An asparagine projects from a helix of the target, a DUF1844 domain-containing protein from unclassified Candidatus Omnitrophota, and the starting nanobody meets it with hydrogen bonds from CDR1 and packing from CDR3. Nearby lie methionines, acidic side chains and a loop that touches the nanobody's framework. All structures and binding effects here are computed rather than measured, and may be mistaken.

Target: MFISSLSMQAMIAMGKLQNPVTNKTEKNMGQAKYLIDTLGILKEKTKGNLDKDEESILEDSLFNLRMAYVEEKEK

Starting nanobody: QVQLVESGGGLVQAGGSLRLSCAASGFTISRRNPYWYRQAPGKEREWVAAIFSSFGVTEYADSVKGRFTISRDNAKNTVYLQMNSLKPEDTAVYYCYVVGPSGYWGQGTQVTVSA

This is the structural model for those sequences.
């Protein structure tokens, strides 16, 4: 699923998941912010055009990613 | 008070199975993506499995794909990790994690897989 793939990439960029190529954690908070902001734009551009399940997935994804971003940045 | 408590670890022979539980209290886990991590002695903690939505989109580290299954029971506020076809390299302390202001981690449960 596209949204879960972007969420996973953002988590990798935050160092929360290991990079699948190197099997090591790495951190690029700028890329994480870019990916999270991209999902935010997607939510705005699709407003009124998603079914309930799609809307819930996007909302939950942004909630989790934004909280993870704040957690990691505040370290 | 937010708390995650892991259970279900133990000693098992290679090829065996274990089911880990992570019970959450002080918050409702259903909106938060749950993760399992593990840490073997002398190694960095590594991600194992995650659920990326309330509808159970699951992802796994390559080393456990096809053998481990993450799931949750929202009525019990609990996350599970079913571990099948266990190998000695799966020996580690297993932690559950959910996002929070400073991250919510359990204290871990030991899994030991003997040859």
């Amino acid at each position: 699923m596209f949204i879960s793939s972007l969420s996973m990439q953002a988590m990798i960029a935050m160092g929360k998941l290991q990079n699948p190529v190197t099997n090591k954690t790495e951190k690029n908070m700028g890329q994480a912010k870019y990916l999270i902001d991209t999902l935010g734009i997607l939510k705005e551009k699709t407003k009124g055009n998603l079914d309930k399940d799609e809307e819930s997935i996007l909302e939950d994804s942004l909630f989790n990613l934004r909280m993870a971003y704040v957690e990691e940045k505040e370290k | 008070q937010v708390q995650l408590v892991e259970s279900g670890g133990g000693l098992v022979q290679a090829g065996g199975s274990l089911r880990l539980s992570c019970a959450a209290s002080g918050f409702t886990i259903s909106r938060r993506n749950p993760y399992w991590y593990r840490q073997a002695p002398g190694k960095e903690r590594e991600w194992v499995a995650a659920i990326f939505s309330s509808f159970g989109v699951t992802e796994y580290a390559d080393s456990v794909k096809g053998r481990f299954t993450i799931s949750r029971d929202n009525a019990k506020n609990t996350v599970y990790l079913q571990m099948n076809s266990l190998k000695p390299e799966d020996t580690a302390v297993y932690y559950c994690y959910v996002v929070g202001p400073s991250g919510y981690w359990g204290q871990g449960t030991q899994v030991t897989v003997s040859a």

Numbering is sequential along each chain, not an antibody scheme. Each design makes paired substitutions in the parent, the best binder so far.

The first design changes Arg31 to Met in CDR1 and Phe55 to Tyr in CDR2. Arg31 forms a salt bridge with target Asp60 and packs on Phe63, while Phe55 rests on target Asp53 and Ile57. According to the prediction, the pair makes the binder far worse at holding the target. No reliable pose emerges, so the lost charge and the added hydroxyl both remain suspects.

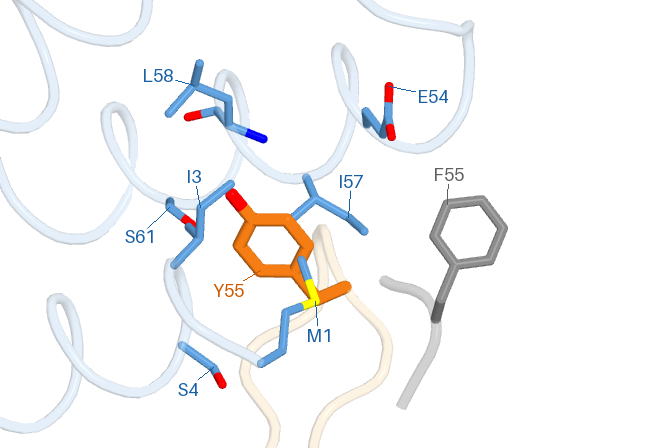
Phe55 to Tyr, laid onto the parent's pose near target Ile3, Ser4 and Ile57, with the old side chain gray, the new one orange and target residues blue. Throughout, dashed lines are the polar contacts of just the one model drawn; the text goes by what most predictions agree on, which may be fewer bonds.

Next come Ser30 to Gly in CDR1 and Ser102 to Arg in CDR3. Ser30 has no lasting target contact, and Ser102 only grazes target Glu71. Incorporating both is expected to boost affinity, and this design becomes the parent. The new residues are no more engaged, and a few contacts elsewhere lapse, so the contacts leave the gain unexplained.

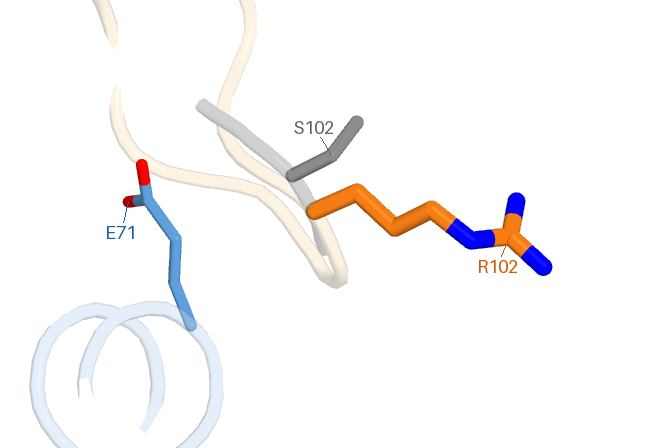
Ser102 to Arg beside target Glu71.

Phe55 to Gln is paired with Gly100 to Met in CDR3. The phenyl ring now lies on target Ile3, Ser4 and Ile57, and Gly100 skims Met67 and Glu71. The modelled interaction suffers badly. The variant cannot be placed with confidence; an amide may be a poor partner for the isoleucines.

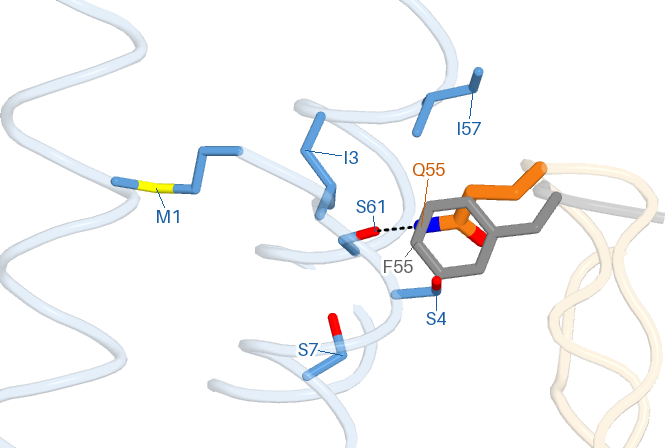
Phe55 to Gln near target Ile3, Ser4 and Ile57.

Another design changes Asn33 to Trp in CDR1 and Arg102 to Gly. Asn33 packs on target Asn64 and shares a backbone hydrogen bond with it, while Arg102 brushes Glu71. The computed verdict is a gain, and both substitutions are carried forward. Trp33 keeps the hydrogen bond and extends its packing to target Met11, Ser61 and Leu65. The broad indole plausibly covers nonpolar surface beyond asparagine's reach, although its effect is not isolated from that of Gly102.

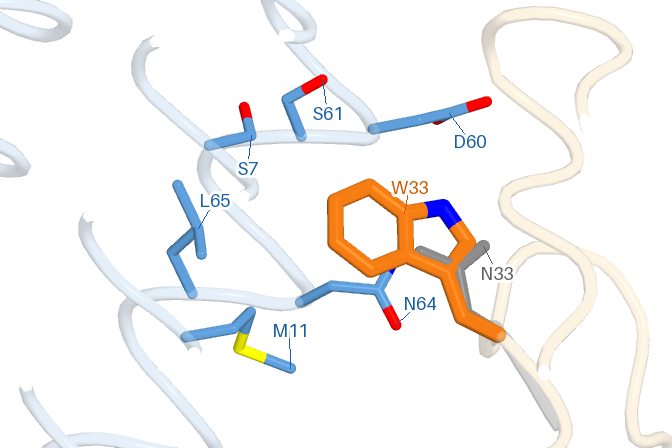
Asn33 to Trp among target Met11, Ser61, Asn64 and Leu65.

In CDR3, Tyr97 to Lys accompanies Gly103 to Tyr. Tyr97 both packs on and hydrogen bonds to target Lys16 and Glu71, whereas Gly103 hardly reaches Glu71. The prediction calls this much worse. Lys97 forms a salt bridge with Glu71 but abandons Lys16, and Tyr103 stays peripheral. An exposed ion pair may be poor compensation for a ring that serves both partners.

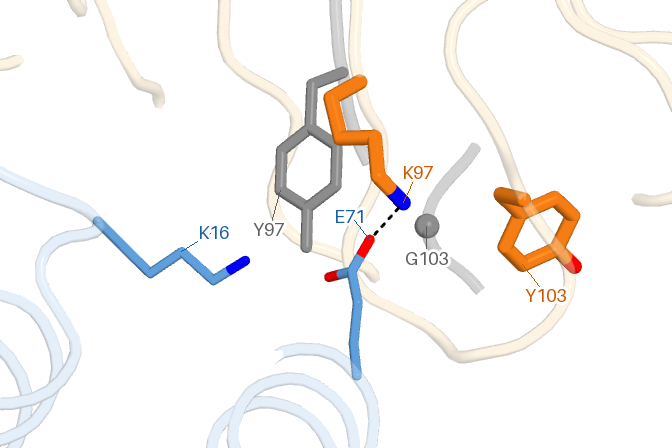
Tyr97 to Lys and Gly103 to Tyr, with target Lys16 and Glu71.

Tyr35 to His in CDR1 comes with Phe52 to Asn in CDR2. Both original rings touch target Leu17, with Tyr35 also on Met11 and Phe52 on Met8. The variant is predicted to hold the target far less well. His35 makes only glancing contact and Asn52 none that persists, suggesting that smaller, more polar residues leave this hydrophobic patch uncovered.

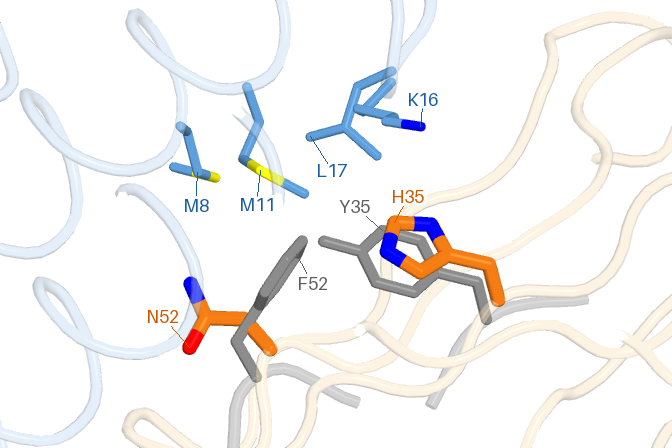
Tyr35 to His and Phe52 to Asn, with target Met8, Met11 and Leu17.

Phe52 to Asp and Ser54 to Asp both alter CDR2. Phe52 covers target Met8 and Leu17, and Ser54 sits loosely by Ile57, Asp60 and Ser61. Incorporating them should sharply reduce modelled affinity. Asp54 packs on target Ile57, but Asp52 merely grazes Ser4, and the binder's Phe55 loses much of its packing. Carboxylates are costly to bury, which probably counts against them here.

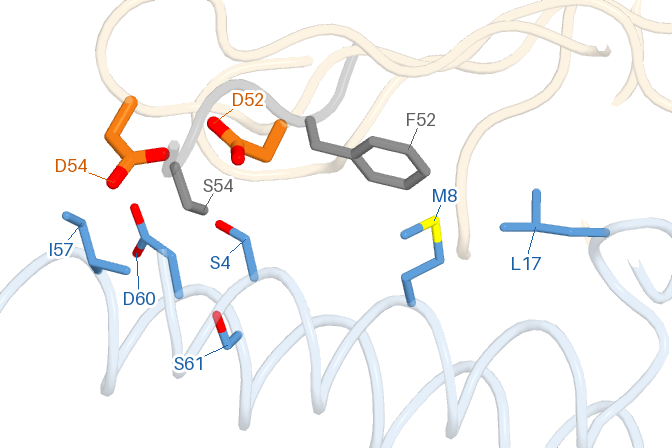
Phe52 to Asp and Ser54 to Asp, with target Met8, Leu17, Ile57 and Asp60.

Trp33 to Gln is combined with Gly100 to Trp. Trp33 spans target Met11, Ser61, Asn64 and Leu65, while Gly100 is scarcely engaged. The predicted interaction suffers greatly. The pose shifts, with Gln33 hydrogen bonding to target Ser61 and Trp100 lying along Phe63, Asn64, Met67 and Ala68. These new contacts apparently cannot replace the original fit, including the cover over Met11 and Leu65.

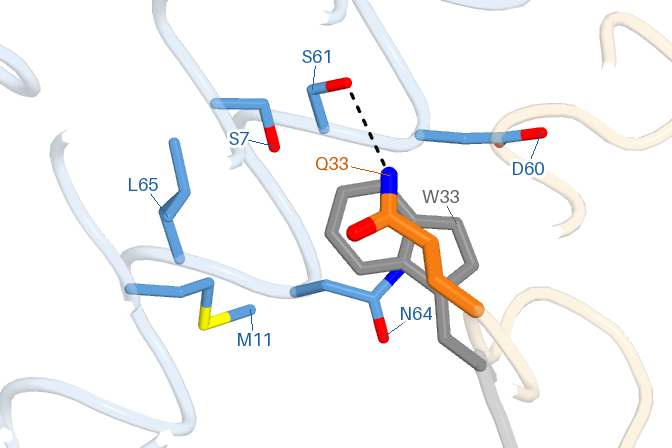
Trp33 to Gln near target Met11, Ser61, Asn64 and Leu65.

The next substitutions are Phe55 to Leu and Tyr97 to Phe. In this parent Phe55 touches target Met1, Ile3, Ser4, Ser7 and Ile57, and Tyr97 links Lys16 with Glu71. The computed result is a large loss. Leu55 retains only target Ile3 and Ser4, and Phe97 packs on Glu71 without hydrogen bonding. Even conservative changes can remove useful reach or polarity.

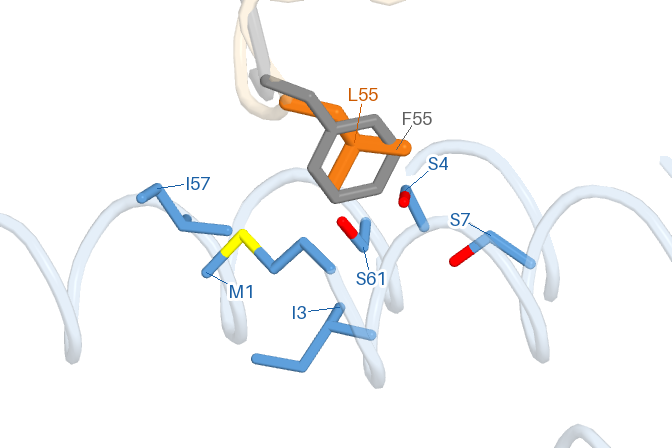
Phe55 to Leu near target Met1, Ile3, Ser4, Ser7 and Ile57.

Within CDR1, Arg32 to His joins Trp33 to Asn. Arg32 leans on target Phe63, and Trp33 reaches Met11 and Leu65. The model's call is much worse. His32 still packs on Phe63, but Asn33 retreats to target Asn64 alone, which points to the missing indole as the likelier cause.

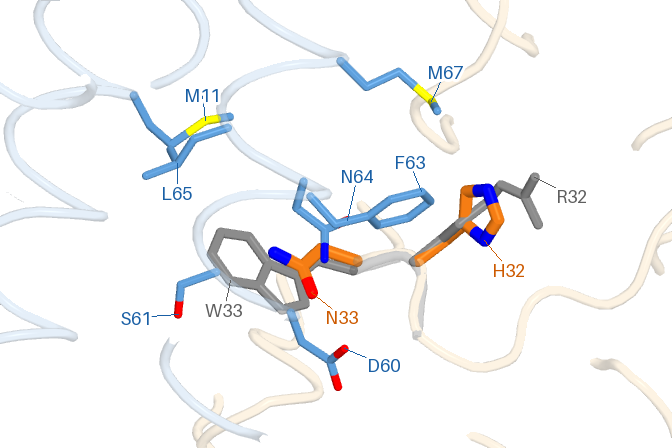
Arg32 to His and Trp33 to Asn, with target Met11, Phe63, Asn64 and Leu65.

Arg32 to Phe and Ser54 to Tyr replace, respectively, a partner of target Phe63 and a small residue near Ile57, Asp60 and Ser61. By the prediction, the binder's grip weakens markedly. Phe32 keeps the Phe63 contact, Tyr54 hardly touches Asp60, and the binder's Phe55 leaves target Ile3, Ser4 and Ser7. Bulk at position 54 may displace its neighbor.

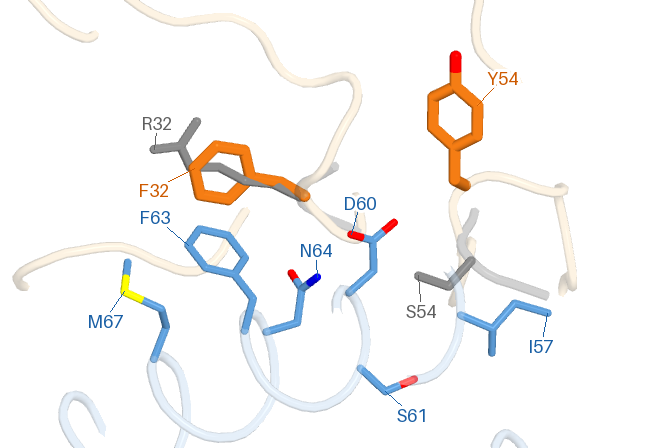
Arg32 to Phe and Ser54 to Tyr, with target Ile57, Asp60, Ser61 and Phe63.

Tyr97 to Phe now appears with Pro101 to Leu in CDR3. Tyr97 hydrogen bonds to target Lys16 and Glu71, and Pro101 lightly touches Met67. Incorporating the pair is expected to reduce affinity. The backbone of binder residues 100 to 102 gains hydrogen bonds to Glu71, but Phe97 barely meets either former partner. The hydroxyl may be what holds the ring in place.

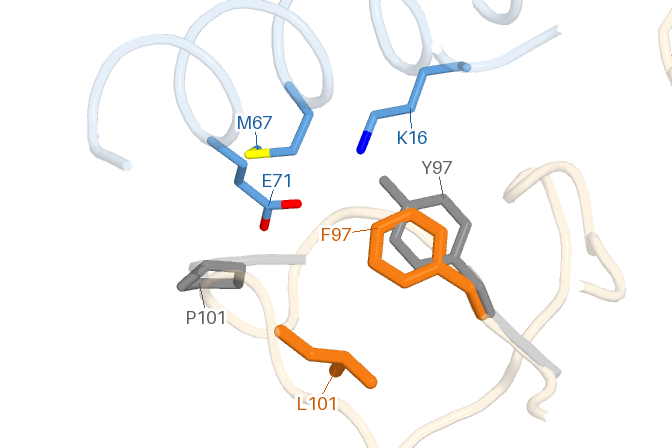
Tyr97 to Phe and Pro101 to Leu, with target Lys16, Met67 and Glu71.

The binder's Glu59 to Met, in CDR2, is tried with Gly103 to Asn. Glu59 packs on target Met8, and Gly103 skirts Glu71. The interaction is predicted to suffer severely. The new residues make the same contacts, and although the binder's Tyr35 slips off target Leu17, little accounts for so large a drop.

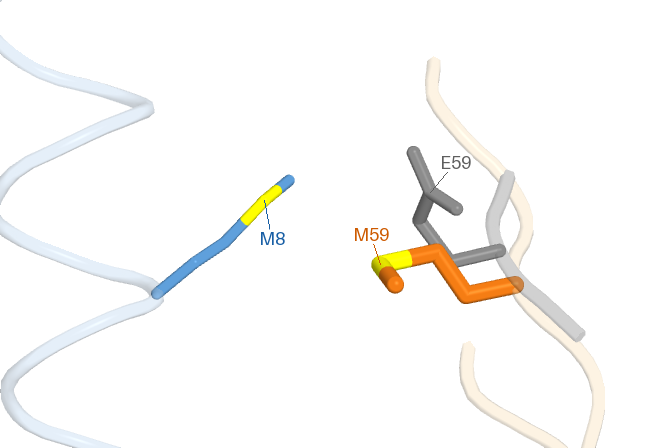
Binder Glu59 to Met beside target Met8.

Tyr35 to Met comes together with Gly102 to Arg. Tyr35 rests on target Met11 and Leu17, while Gly102 is at the fringe of Glu71. The modelled verdict is a gain, and both enter the parent. Met35 packs only on target Met11, and Arg102 still just brushes Glu71. A flexible, nonpolar side chain may fit well here, or arginine may favor the acidic surface at a distance; the contacts do not decide.

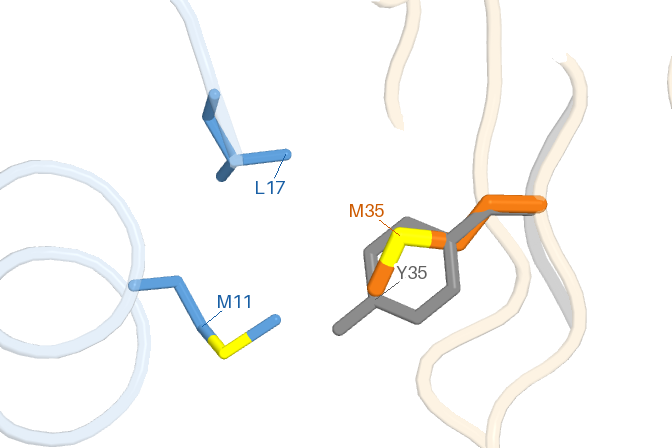
Tyr35 to Met near target Met11 and Leu17.

Phe55 to Glu is paired with Tyr97 to Pro. Phe55 here packs on target Met1, Ser4 and Ser7, and Tyr97 hydrogen bonds to Glu71. The predicted call is far worse. Glu55 lands near target Asp53, where like charges presumably repel, and Pro97 has no stable target contact.

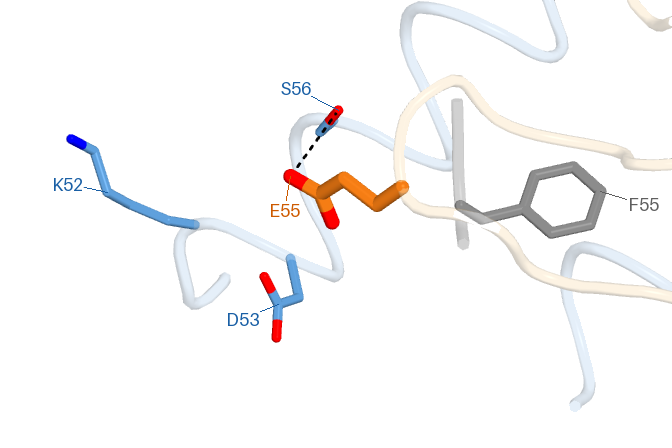
Phe55 to Glu near target Lys52, Asp53 and Ser56, with the parent laid onto the new pose.

Trp33 to Gln is next combined with Gly103 to Met. Trp33 still covers target Met11, Ser61, Asn64 and Leu65, and Gly103 barely reaches Glu71. According to the prediction, binding weakens greatly. No dependable pose results, in keeping with the other designs that give up the indole.

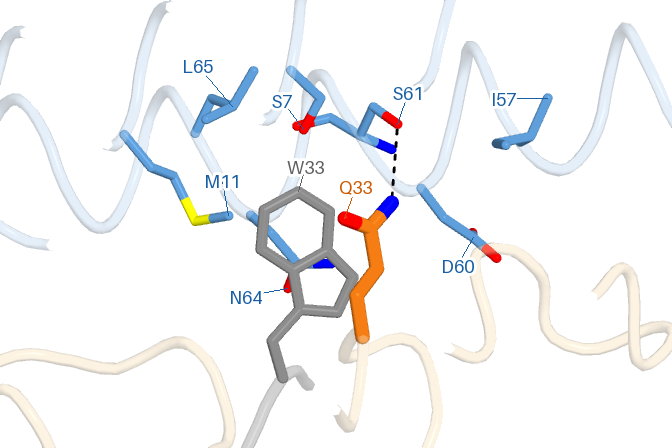
Trp33 to Gln among target Met11, Ser61, Asn64 and Leu65.

Arg32 to Tyr accompanies Phe55 to Arg. Arg32 packs on target Phe63 and Met67, and Phe55 on Met1, Ser4 and Ser7. Incorporating them is expected to cut affinity steeply. Tyr32 preserves its predecessor's contacts, while Arg55 trades its packing for a salt bridge with target Asp53. Charge of either sign seems a poor replacement for the phenyl ring.

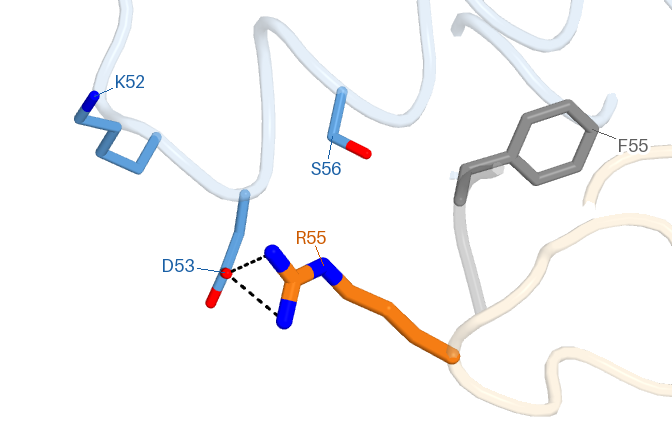
Phe55 to Arg near target Lys52, Asp53 and Ser56, with the parent laid onto the new pose.

The best design overall carries Ser30 to Gly, Asn33 to Trp, Tyr35 to Met and Ser102 to Arg. It is predicted to bind far better than the starting nanobody, with a confidently modelled interface.

Final nanobody: QVQLVESGGGLVQAGGSLRLSCAASGFTIGRRWPMWYRQAPGKEREWVAAIFSSFGVTEYADSVKGRFTISRDNAKNTVYLQMNSLKPEDTAVYYCYVVGPRGYWGQGTQVTVSA

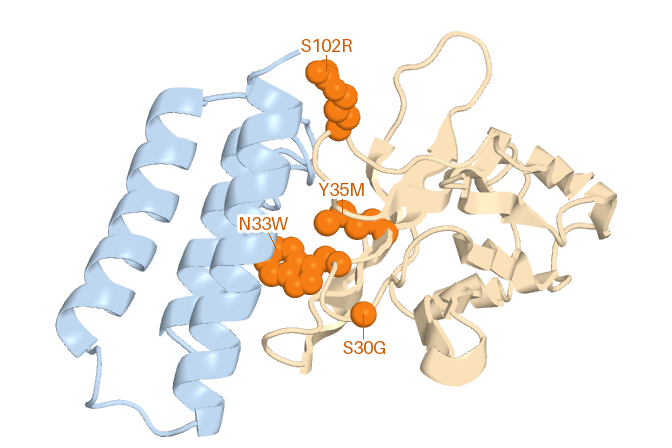
The whole final complex, target pale blue and binder pale orange, with side chains that differ from the start as orange spheres.

Against this target, the predictions favor broad nonpolar packing edged by hydrogen bonds. Binder position 33 suits a large aromatic, tryptophan, spanning target Met11, Asn64 and Leu65. Position 35 accepts methionine against target Met11, and phenylalanines suit position 52, over the Met8 and Leu17 patch, and position 55, at the target's amino terminus. Tyr97 supplies both ring and hydroxyl to target Glu71. The favored designs also keep Arg31 paired with target Asp60, Arg32 on Phe63, a small Ser54, the binder's Glu59 on Met8, and framework Tyr37 and Trp47 against the Lys16 to Gln18 loop.

The predictions disfavor smaller polar residues at binder positions 33 and 52, salt bridges bought at the cost of the rings at 55 and 97, and replacing Gly100 or Gly103. Because substitutions come in pairs, these preferences are inferences, firmest where different designs agree.